# Substitutions in a minibinder against YceD

A tryptophan, set in a strand between an isoleucine and a glutamate, marks this site on the large ribosomal RNA subunit accumulation protein YceD from Gammaproteobacteria. Nearby, a helix and its following loop offer acidic side chains, hydrophobic side chains and backbone groups. Every structure and outcome described here was computed, and none was measured.

Target sequence: MKLSDSISIKPSLNDNQRIKGEYKIDNFEKIVRLIQKDHLNARDFKDSRDWLKEKVRIDLKQEIADLNSDEKKISGSVKIKLYLTCQNCLCIVESNLKIPVSIILCKKSKKVIKGYEIWEIYEEKIKLNDLIEELIIISLPLYFKHERSEDCIVYDYEPESDRTKTLPFANLKNQLNNDE

Starting binder, 71 residues: MIRRDRGRAEIERVDDQYRVVVYAEPADGRPYRVRPLLRFRPVGDELRYVIIVDDLERAERIARRILAYLQ

Co-folded model of the target and the binder:
Amino acid sequence: MKLSDSISIKPSLNDNQRIKGEYKIDNFEKIVRLIQKDHLNARDFKDSRDWLKEKVRIDLKQEIADLNSDEKKISGSVKIKLYLTCQNCLCIVESNLKIPVSIILCKKSKKVIKGYEIWEIYEEKIKLNDLIEELIIISLPLYFKHERSEDCIVYDYEPESDRTKTLPFANLKNQLNNDE
Amino acid sequence: MIRRDRGRAEIERVDDQYRVVVYAEPADGRPYRVRPLLRFRPVGDELRYVIIVDDLERAERIARRILAYLQ
């Protein structure tokens, strides 16, 4: 299924029961911009574009909640390898994210369905690209860090090179810190 | 309520679920030309995002995630 293909928000006899595929991250403009912005905060930032070649892997299933229903259940998972800045040490770290998917698409839900997130959709159809992108964006950790604390050295010492430079100067560098 | 420069979020408990509502507020008073995320719907001059989940921690995380994304 192509990323530009659409998914109807209502059950259809022509629905593919299984939606499975691999797509490069560079197809997801909002995700690309989000990661680029995150990398600006990294101590080891390099303008490498290699992470754009990583794949988003989806394995989703469309289920008809009820033949008379205006609701479509989608379940499965989205897997993505991300490179994000650890908020403790400010180094870019590889992370493998598996997003469980359990959602109901509908224009207006009138009942509570436990175990599902309810997505009220304004359009009759949505692009696969937009669905995947939103699933990833709302599932990103708000505070990203190394999974194992022993892999994260909250700034291991920079060798104190300053002493060899004699500069106390600081900046300008030190303007703020010295006057206050 | 959670407020940021480009939006605000509200979480309301309804029975055993949480309704997360995020409003995208235009910085210059004009509606967004392109919806920032699929599920934003126009409501007057604003865009409104609604999701219903069954866990408060997840509701708060989604609200803050969307607000961070709007920045």
């Amino acid at each position: 299924m192509k990323l530009s293909d659409s998914i109807s928000i209502k059950p259809s006899l022509n629905d593919n029961q299984r939606i499975k595929g691999e797509y490069k991250i560079d197809n997801f403009e909002k995700i690309v911009r989000l990661i680029q912005k995150d990398h600006l905060n990294a101590r080891d930032f390099k303008d490498s574009r290699d992470w754009l070649k990583e794949k988003v892997r989806i394995d989703l299933k469309q289920e008809i909640a009820d033949l008379n229903s205006d609701e479509k259940k989608i379940s499965g998972s989205v897997k993505i390898k991300l490179y994000l800045t650890c908020q403790n040490c400010l180094c870019i770290v590889e992370s493998n994210l598996k997003i469980p998917v359990s959602i109901i698409l509908c224009k207006k839900s009138k009942k509570v369905i436990k175990g599902y997130e309810i997505w009220e959709i304004y359009e009759e159809k949505i692009k696969l690209n937009d669905l995947i992108e939103e699933l990833i964006i709302i599932s990103l950790p708000l505070y990203f860090k190394h999974e194992r604390s022993e892999d994260c050295i909250v700034y291991d010492y920079e060798p104190e090179s300053d002493r060899t430079k004699t500069l106390p100067f600081a900046n300008l560098k030190n303007q703020l810190n010295n006057d206050e | 309520m959670i407020r940021r420069d480009r939006g605000r979020a509200e979480i309301e408990r309804v029975d055993d679920q949480y309704r997360v509502v995020v409003y995208a507020e235009p910085a210059d008073g004009r509606p967004y030309r392109v919806r920032p995320l699929l599920r934003f719907r126009p409501v007057g001059d604003e865009l409104r995002y609604v999701i219903i989940v069954d866990d408060l921690e997840r509701a708060e995380r989604i609200a803050r995630r969307i607000l961070a994304y709007l920045q």

In the starting model, the binder's fifth strand paired with target I118, while binder I51 and R39 lay against the tryptophan, W119. The binder's second helix covered target I137, I138, L140 and L142. Each trial altered the incumbent, the best design up to that point.

## Trial 1: L37A

Variant L37A showed a gain in predicted affinity. In the binder's first helix, leucine had rested on target I137, whereas alanine met target K30. Binder R39 gained a hydrogen bond to the target's E120 backbone, although L38 lost its backbone bond to target E134. The smaller side chain may have let this segment settle differently. L37A was kept.

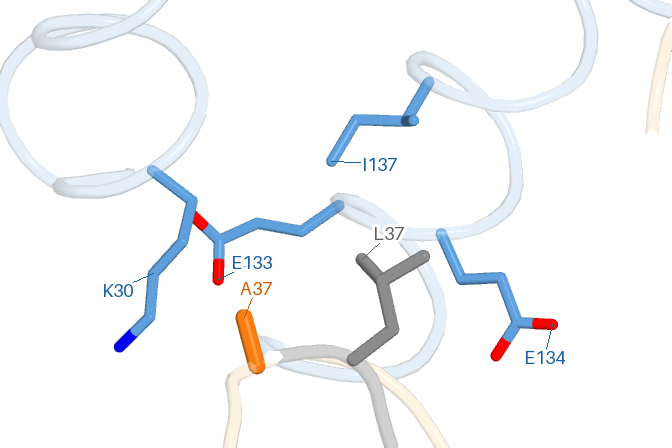
L37A beside target K30, E133, E134 and I137, with the old side chain gray, the new one orange and target residues blue. Each close-up shows one of several predicted models, with close polar atoms joined by dashes; the text follows the consensus of the predictions, so the two can differ.

## Trial 2: I66A+Q71D

The set I66A+Q71D underperformed the incumbent in predicted binding. Alanine in the second helix gave up isoleucine's contact with target I138, and the terminal aspartate lost glutamine's faint contact with target K37. Reduced hydrophobic cover was a plausible cause, though the substitutions were not separated. Both were dropped.

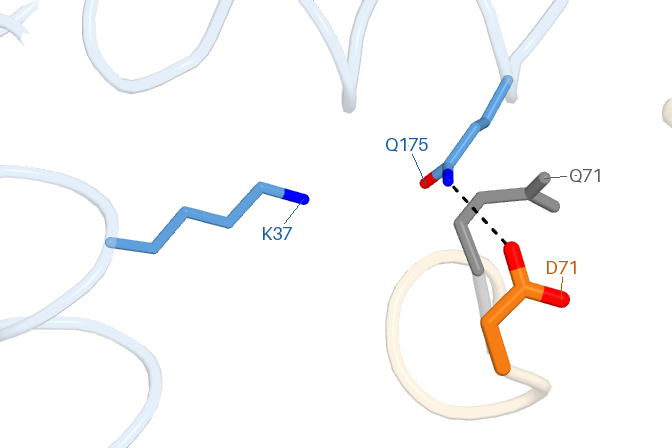
Q71D with target K37 and Q175.

## Trial 3: R39K+F40Y+I62F

Given R39K+F40Y+I62F, the binder was predicted to bind far worse. Loop residue R39 had lain across target W119, bonded to the E120 backbone and formed a salt bridge with E134. Lysine kept the charge but only grazed the target, as did Y40. Binder F62 reached target E117 as well as I138, but the pose shifted and contacts with target L142 disappeared. The set was discarded.

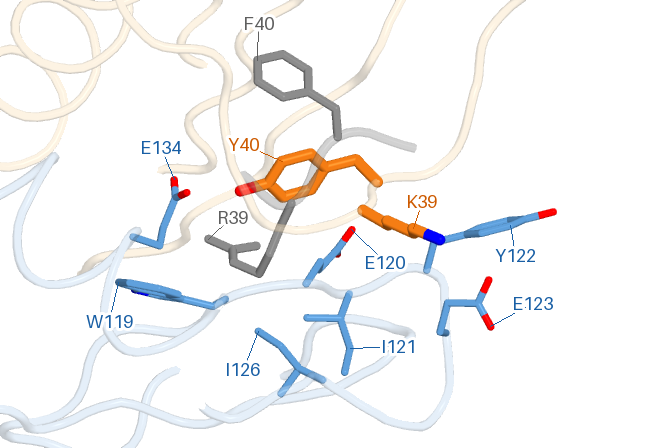
R39K and F40Y near target W119, E120, I121, Y122 and E134.

## Trial 4: P36E+R61Q

P36E+R61Q was expected to strengthen the complex. In the second helix, glutamine preserved arginine's contact with target L142 and added hydrogen bonds to the S139 and L140 backbone, for which an amide is well suited. Binder R58 also gained a bond to the target's I138 backbone. Binder E36 merely brushed target K30, where proline had made no steady contact. The new bonds offered a likely explanation, but neither substitution was tested alone. Both entered the incumbent.

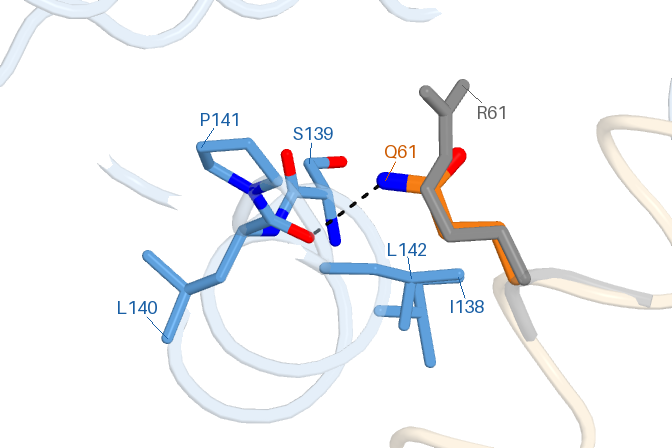
R61Q beside target I138, S139, L140, P141 and L142.

## Trial 5: Y49R+A68R

For Y49R+A68R, the predicted binding verdict was unfavorable. On the fifth strand, tyrosine had leaned on target E134 and hydrogen-bonded to it. Arginine instead formed a salt bridge with E134 and bonded to the target's E120 backbone. Binder R39 lost those same interactions, suggesting that the arginines competed. Binder R68 added only a glancing contact with target L142. Neither was retained.

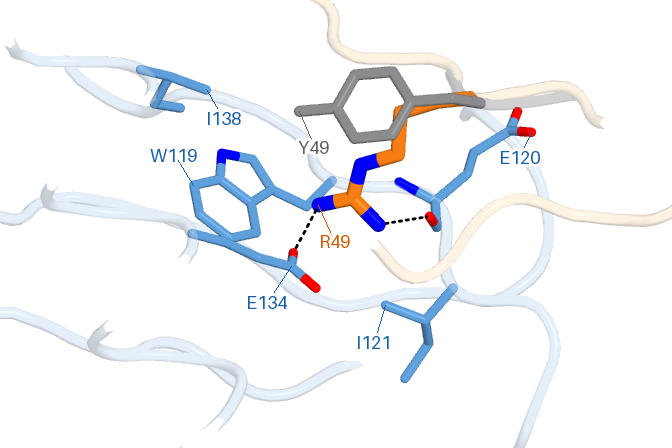
Y49R among target W119, E120, I121, E134 and I138.

## Trial 6: R65N

When R65N was introduced, modelled binding was essentially unchanged. Arginine in the second helix had covered target I138, L140 and L142. Asparagine exchanged L142 for I137 and bonded to the I138 and L140 backbone, so the gains and losses perhaps cancelled. The incumbent stood.

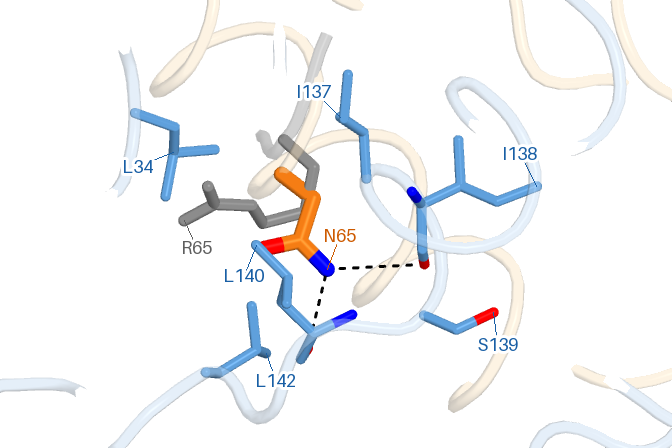
R65N near target I137, I138, L140 and L142.

## Trial 7: R39N+R58Y

Variant R39N+R58Y suffered a large loss in predicted affinity. Asparagine touched target I121 and bonded to the Y122 backbone, but no longer reached W119 or E134. In the second helix, tyrosine replaced R58's salt bridge to target E117 with a hydrogen bond and lost I138. Binder Q61 also lost its bonds to the target backbone. Removing charge pairs from this acidic surface probably contributed, and the pair was rejected.

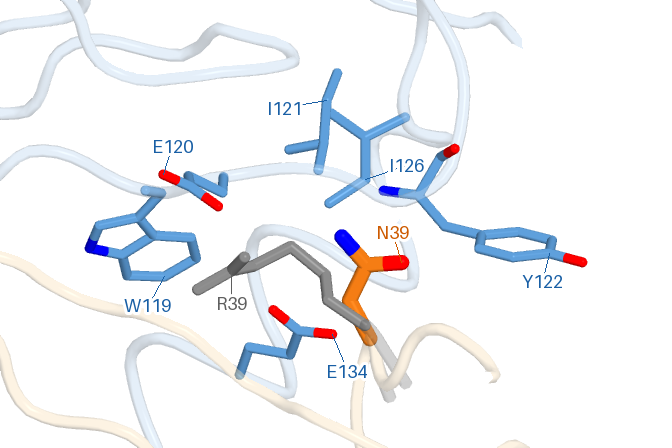
R39N with target W119, I121, Y122 and E134.

## Trial 8: Y18W+E46Q+I62V

The set Y18W+E46Q+I62V roughly matched the incumbent in predicted binding. Binder strand positions 18 and 46 made no steady target contact before or after. Valine at 62 still met target I138, so a smaller branched side chain apparently sufficed. The set was not adopted.

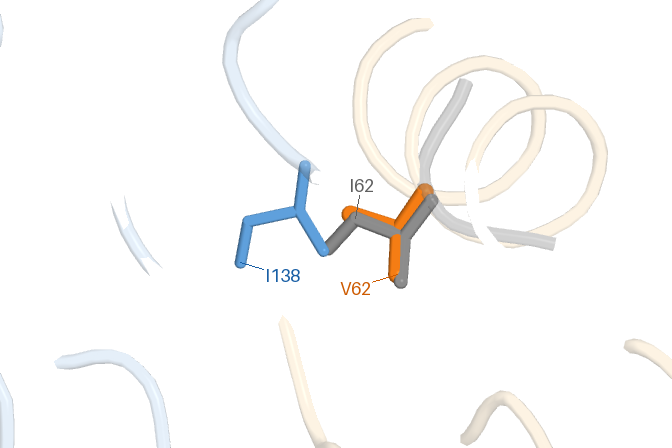
I62V against target I138.

## Trial 9: Y49K+I51W+R58L

With Y49K+I51W+R58L, the binder was predicted to bind worse. Lysine replaced tyrosine's hydrogen bond to target E134 with a salt bridge. Tryptophan kept isoleucine's contact with target W119 and also bonded to E134. Leucine, however, could supply neither R58's salt bridge to target E117 nor its bond to the I138 backbone. These losses may have outweighed the additions, and the incumbent remained.

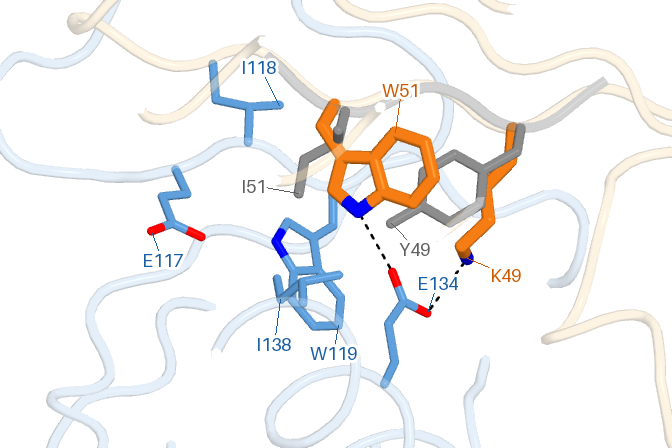
I51W and Y49K near target E117, I118, W119, E134 and I138.

## Trial 10: D54Q

D54Q was expected to leave the complex about as stable as before. In the loop after the fifth strand, aspartate had bonded to the target's G115 backbone. The longer glutamine rested on G115 and bonded to the target's Y116 backbone instead, an apparently even exchange. It was set aside.

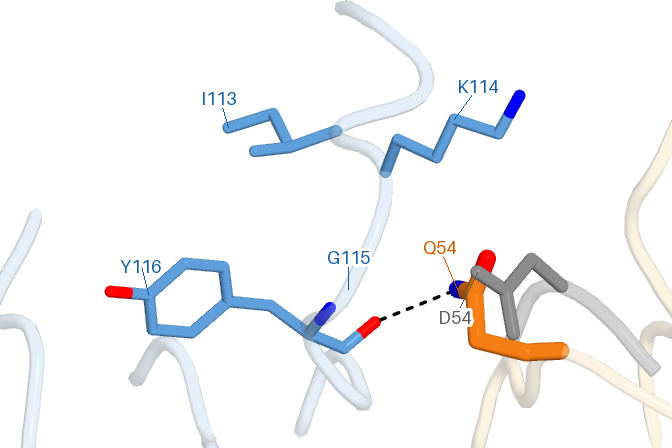
D54Q beside target I113, K114, G115 and Y116.

## Trial 11: R39E+R41Y+I66Y

For R39E+R41Y+I66Y, the computed binding verdict was strongly unfavorable. Glutamate lost R39's contacts and put a negative charge near target D130, where repulsion was likely. Binder Y41 touched target Y122 as arginine had, while Y66 retained target I138 and added a hydrogen bond to E134. Binder Q61 again lost its bonds to the target backbone. None was carried forward.

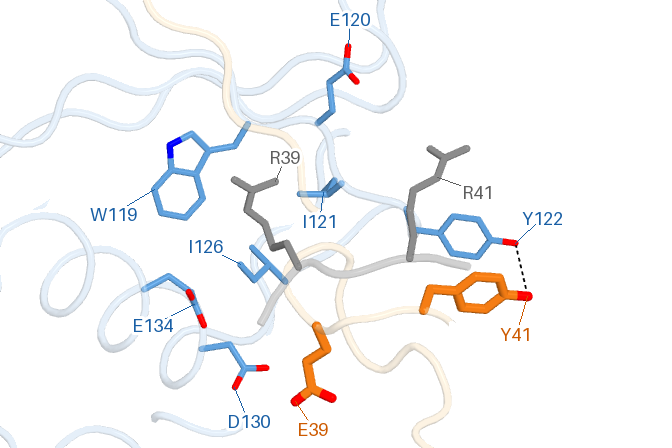
R39E and R41Y near target W119, Y122, D130 and E134.

## Trial 12: R39L+V50D

When R39L+V50D was introduced, predicted binding weakened. Leucine preserved contact with target W119, I126 and E134 but could not reproduce arginine's polar bonds. On the fifth strand, D50 gained a backbone bond to target E120, yet set a carboxylate beside that glutamate where valine had been neutral. Either change could have been costly, and both were dropped.

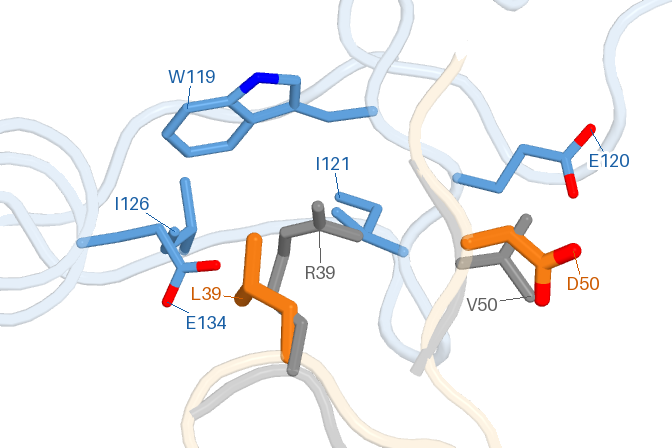
R39L and V50D with target W119, E120, I126 and E134.

## Trial 13: E36L+L38F+R39K

Variant E36L+L38F+R39K showed a loss in predicted affinity. Binder position 36 still only skimmed target K30, while F38 extended leucine's contact with target E134 to I137 and I138. Lysine at 39 formed its salt bridge with target D130 instead of E134 and left W119 and the E120 backbone. Positive charge alone did not seem to reproduce arginine's role. The incumbent was retained.

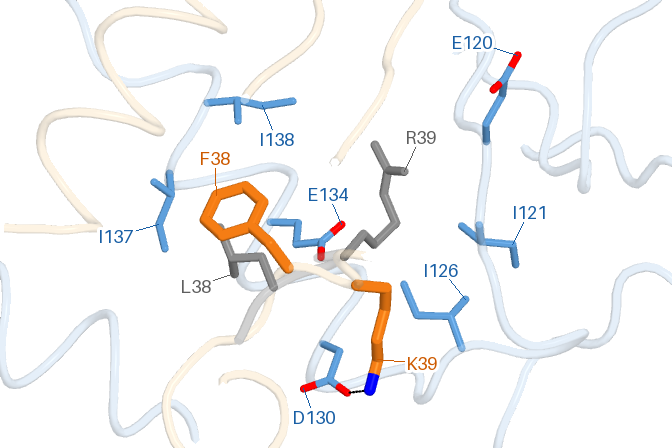
R39K and L38F near target E120, D130, E134, I137 and I138.

## Trial 14: R35Y+D54Q+R65N

The set R35Y+D54Q+R65N outperformed the incumbent in predicted binding. Binder Q54 again bonded to the target's Y116 backbone, and N65 now bonded to the backbone of I137 as well as I138 and L140. Position 35, in the first helix, made no steady contact as either residue. D54Q and R65N had each been neutral alone, so the gain could have come from their combination or indirectly from Y35; the contacts did not settle this. All three were kept.

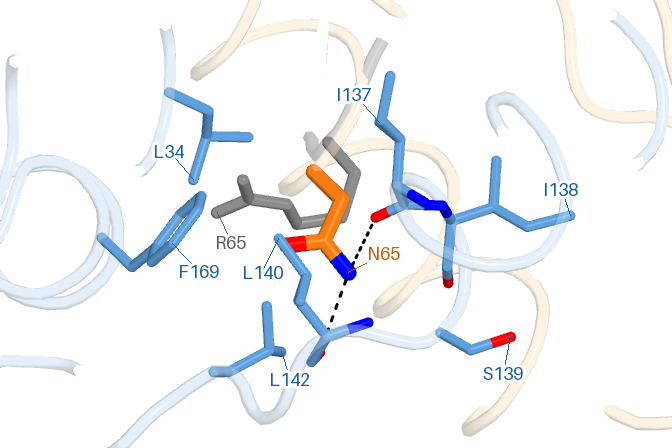
R65N beside target I137, I138, S139, L140 and L142.

## Trial 15: Q17M+A37L+R39G

Given Q17M+A37L+R39G, the binder was predicted to bind about as well as before. Methionine kept glutamine's contact with target V112, and the restored L37 met target E134. Glycine gave up R39's bonds, but the pose shifted and binder E36 gained a salt bridge with target R33 and a backbone bond to K30. This rearrangement may have compensated, suggesting that arginine was dispensable in a different pose. The set was not adopted.

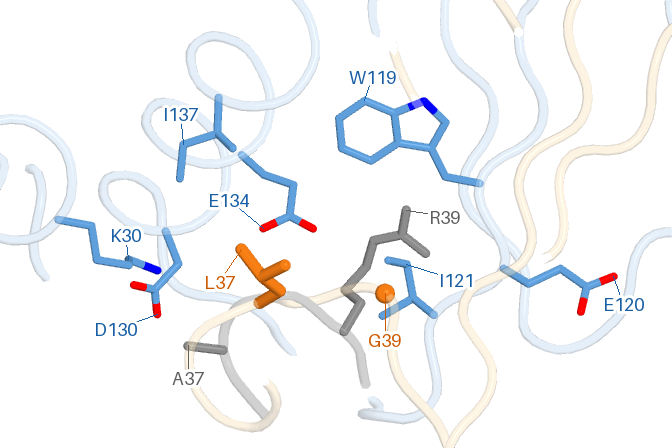
R39G and A37L near target K30, W119, E120, E134 and I137.

## The final design

The best design came from trial 14 and carried R35Y+P36E+L37A+D54Q+R61Q+R65N. It was predicted to bind far better than the starting binder, with a confidently modelled interface.

Final sequence: MIRRDRGRAEIERVDDQYRVVVYAEPADGRPYRVYEALRFRPVGDELRYVIIVQDLERAEQIARNILAYLQ

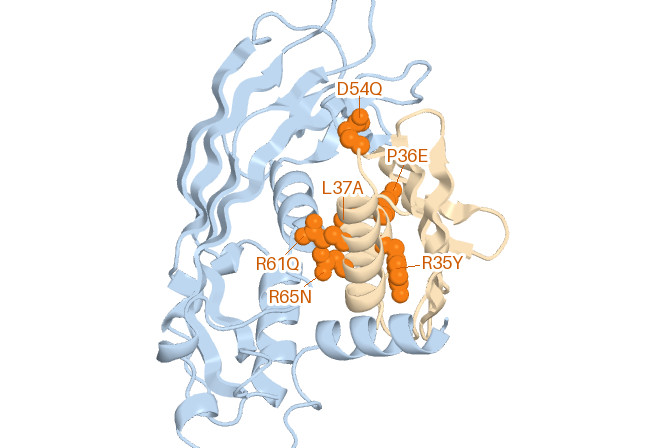
The final complex, with the target pale blue, the binder pale orange and side chains that differ from the start as orange spheres.

## What the target wants

The predictions favored a binder strand paired with target I118 through I52, with I51 against W119. Around the acidic residues, they favored binder R39 spanning target W119, the E120 backbone and E134, Y49 bonding to E134, and R58 bridging E117 and I138.

Along target I137 to L142, the favored arrangement combined hydrophobic side chains at binder positions 62, 66 and 69 with amides at 61 and 65 that bonded to the target backbone. Alanine was preferred to leucine at binder position 37 in the one isolated comparison, and glutamine at 54 helped, if at all, only in combination.

The predictions argued against acids at binder positions 39 and 50, near target D130 and E120, and against a positive residue at 49 or an uncharged one at 58. Replacing R39 was tolerated only with glycine in a shifted pose. These cautions all came from combined substitutions, so they apply less firmly to any single position.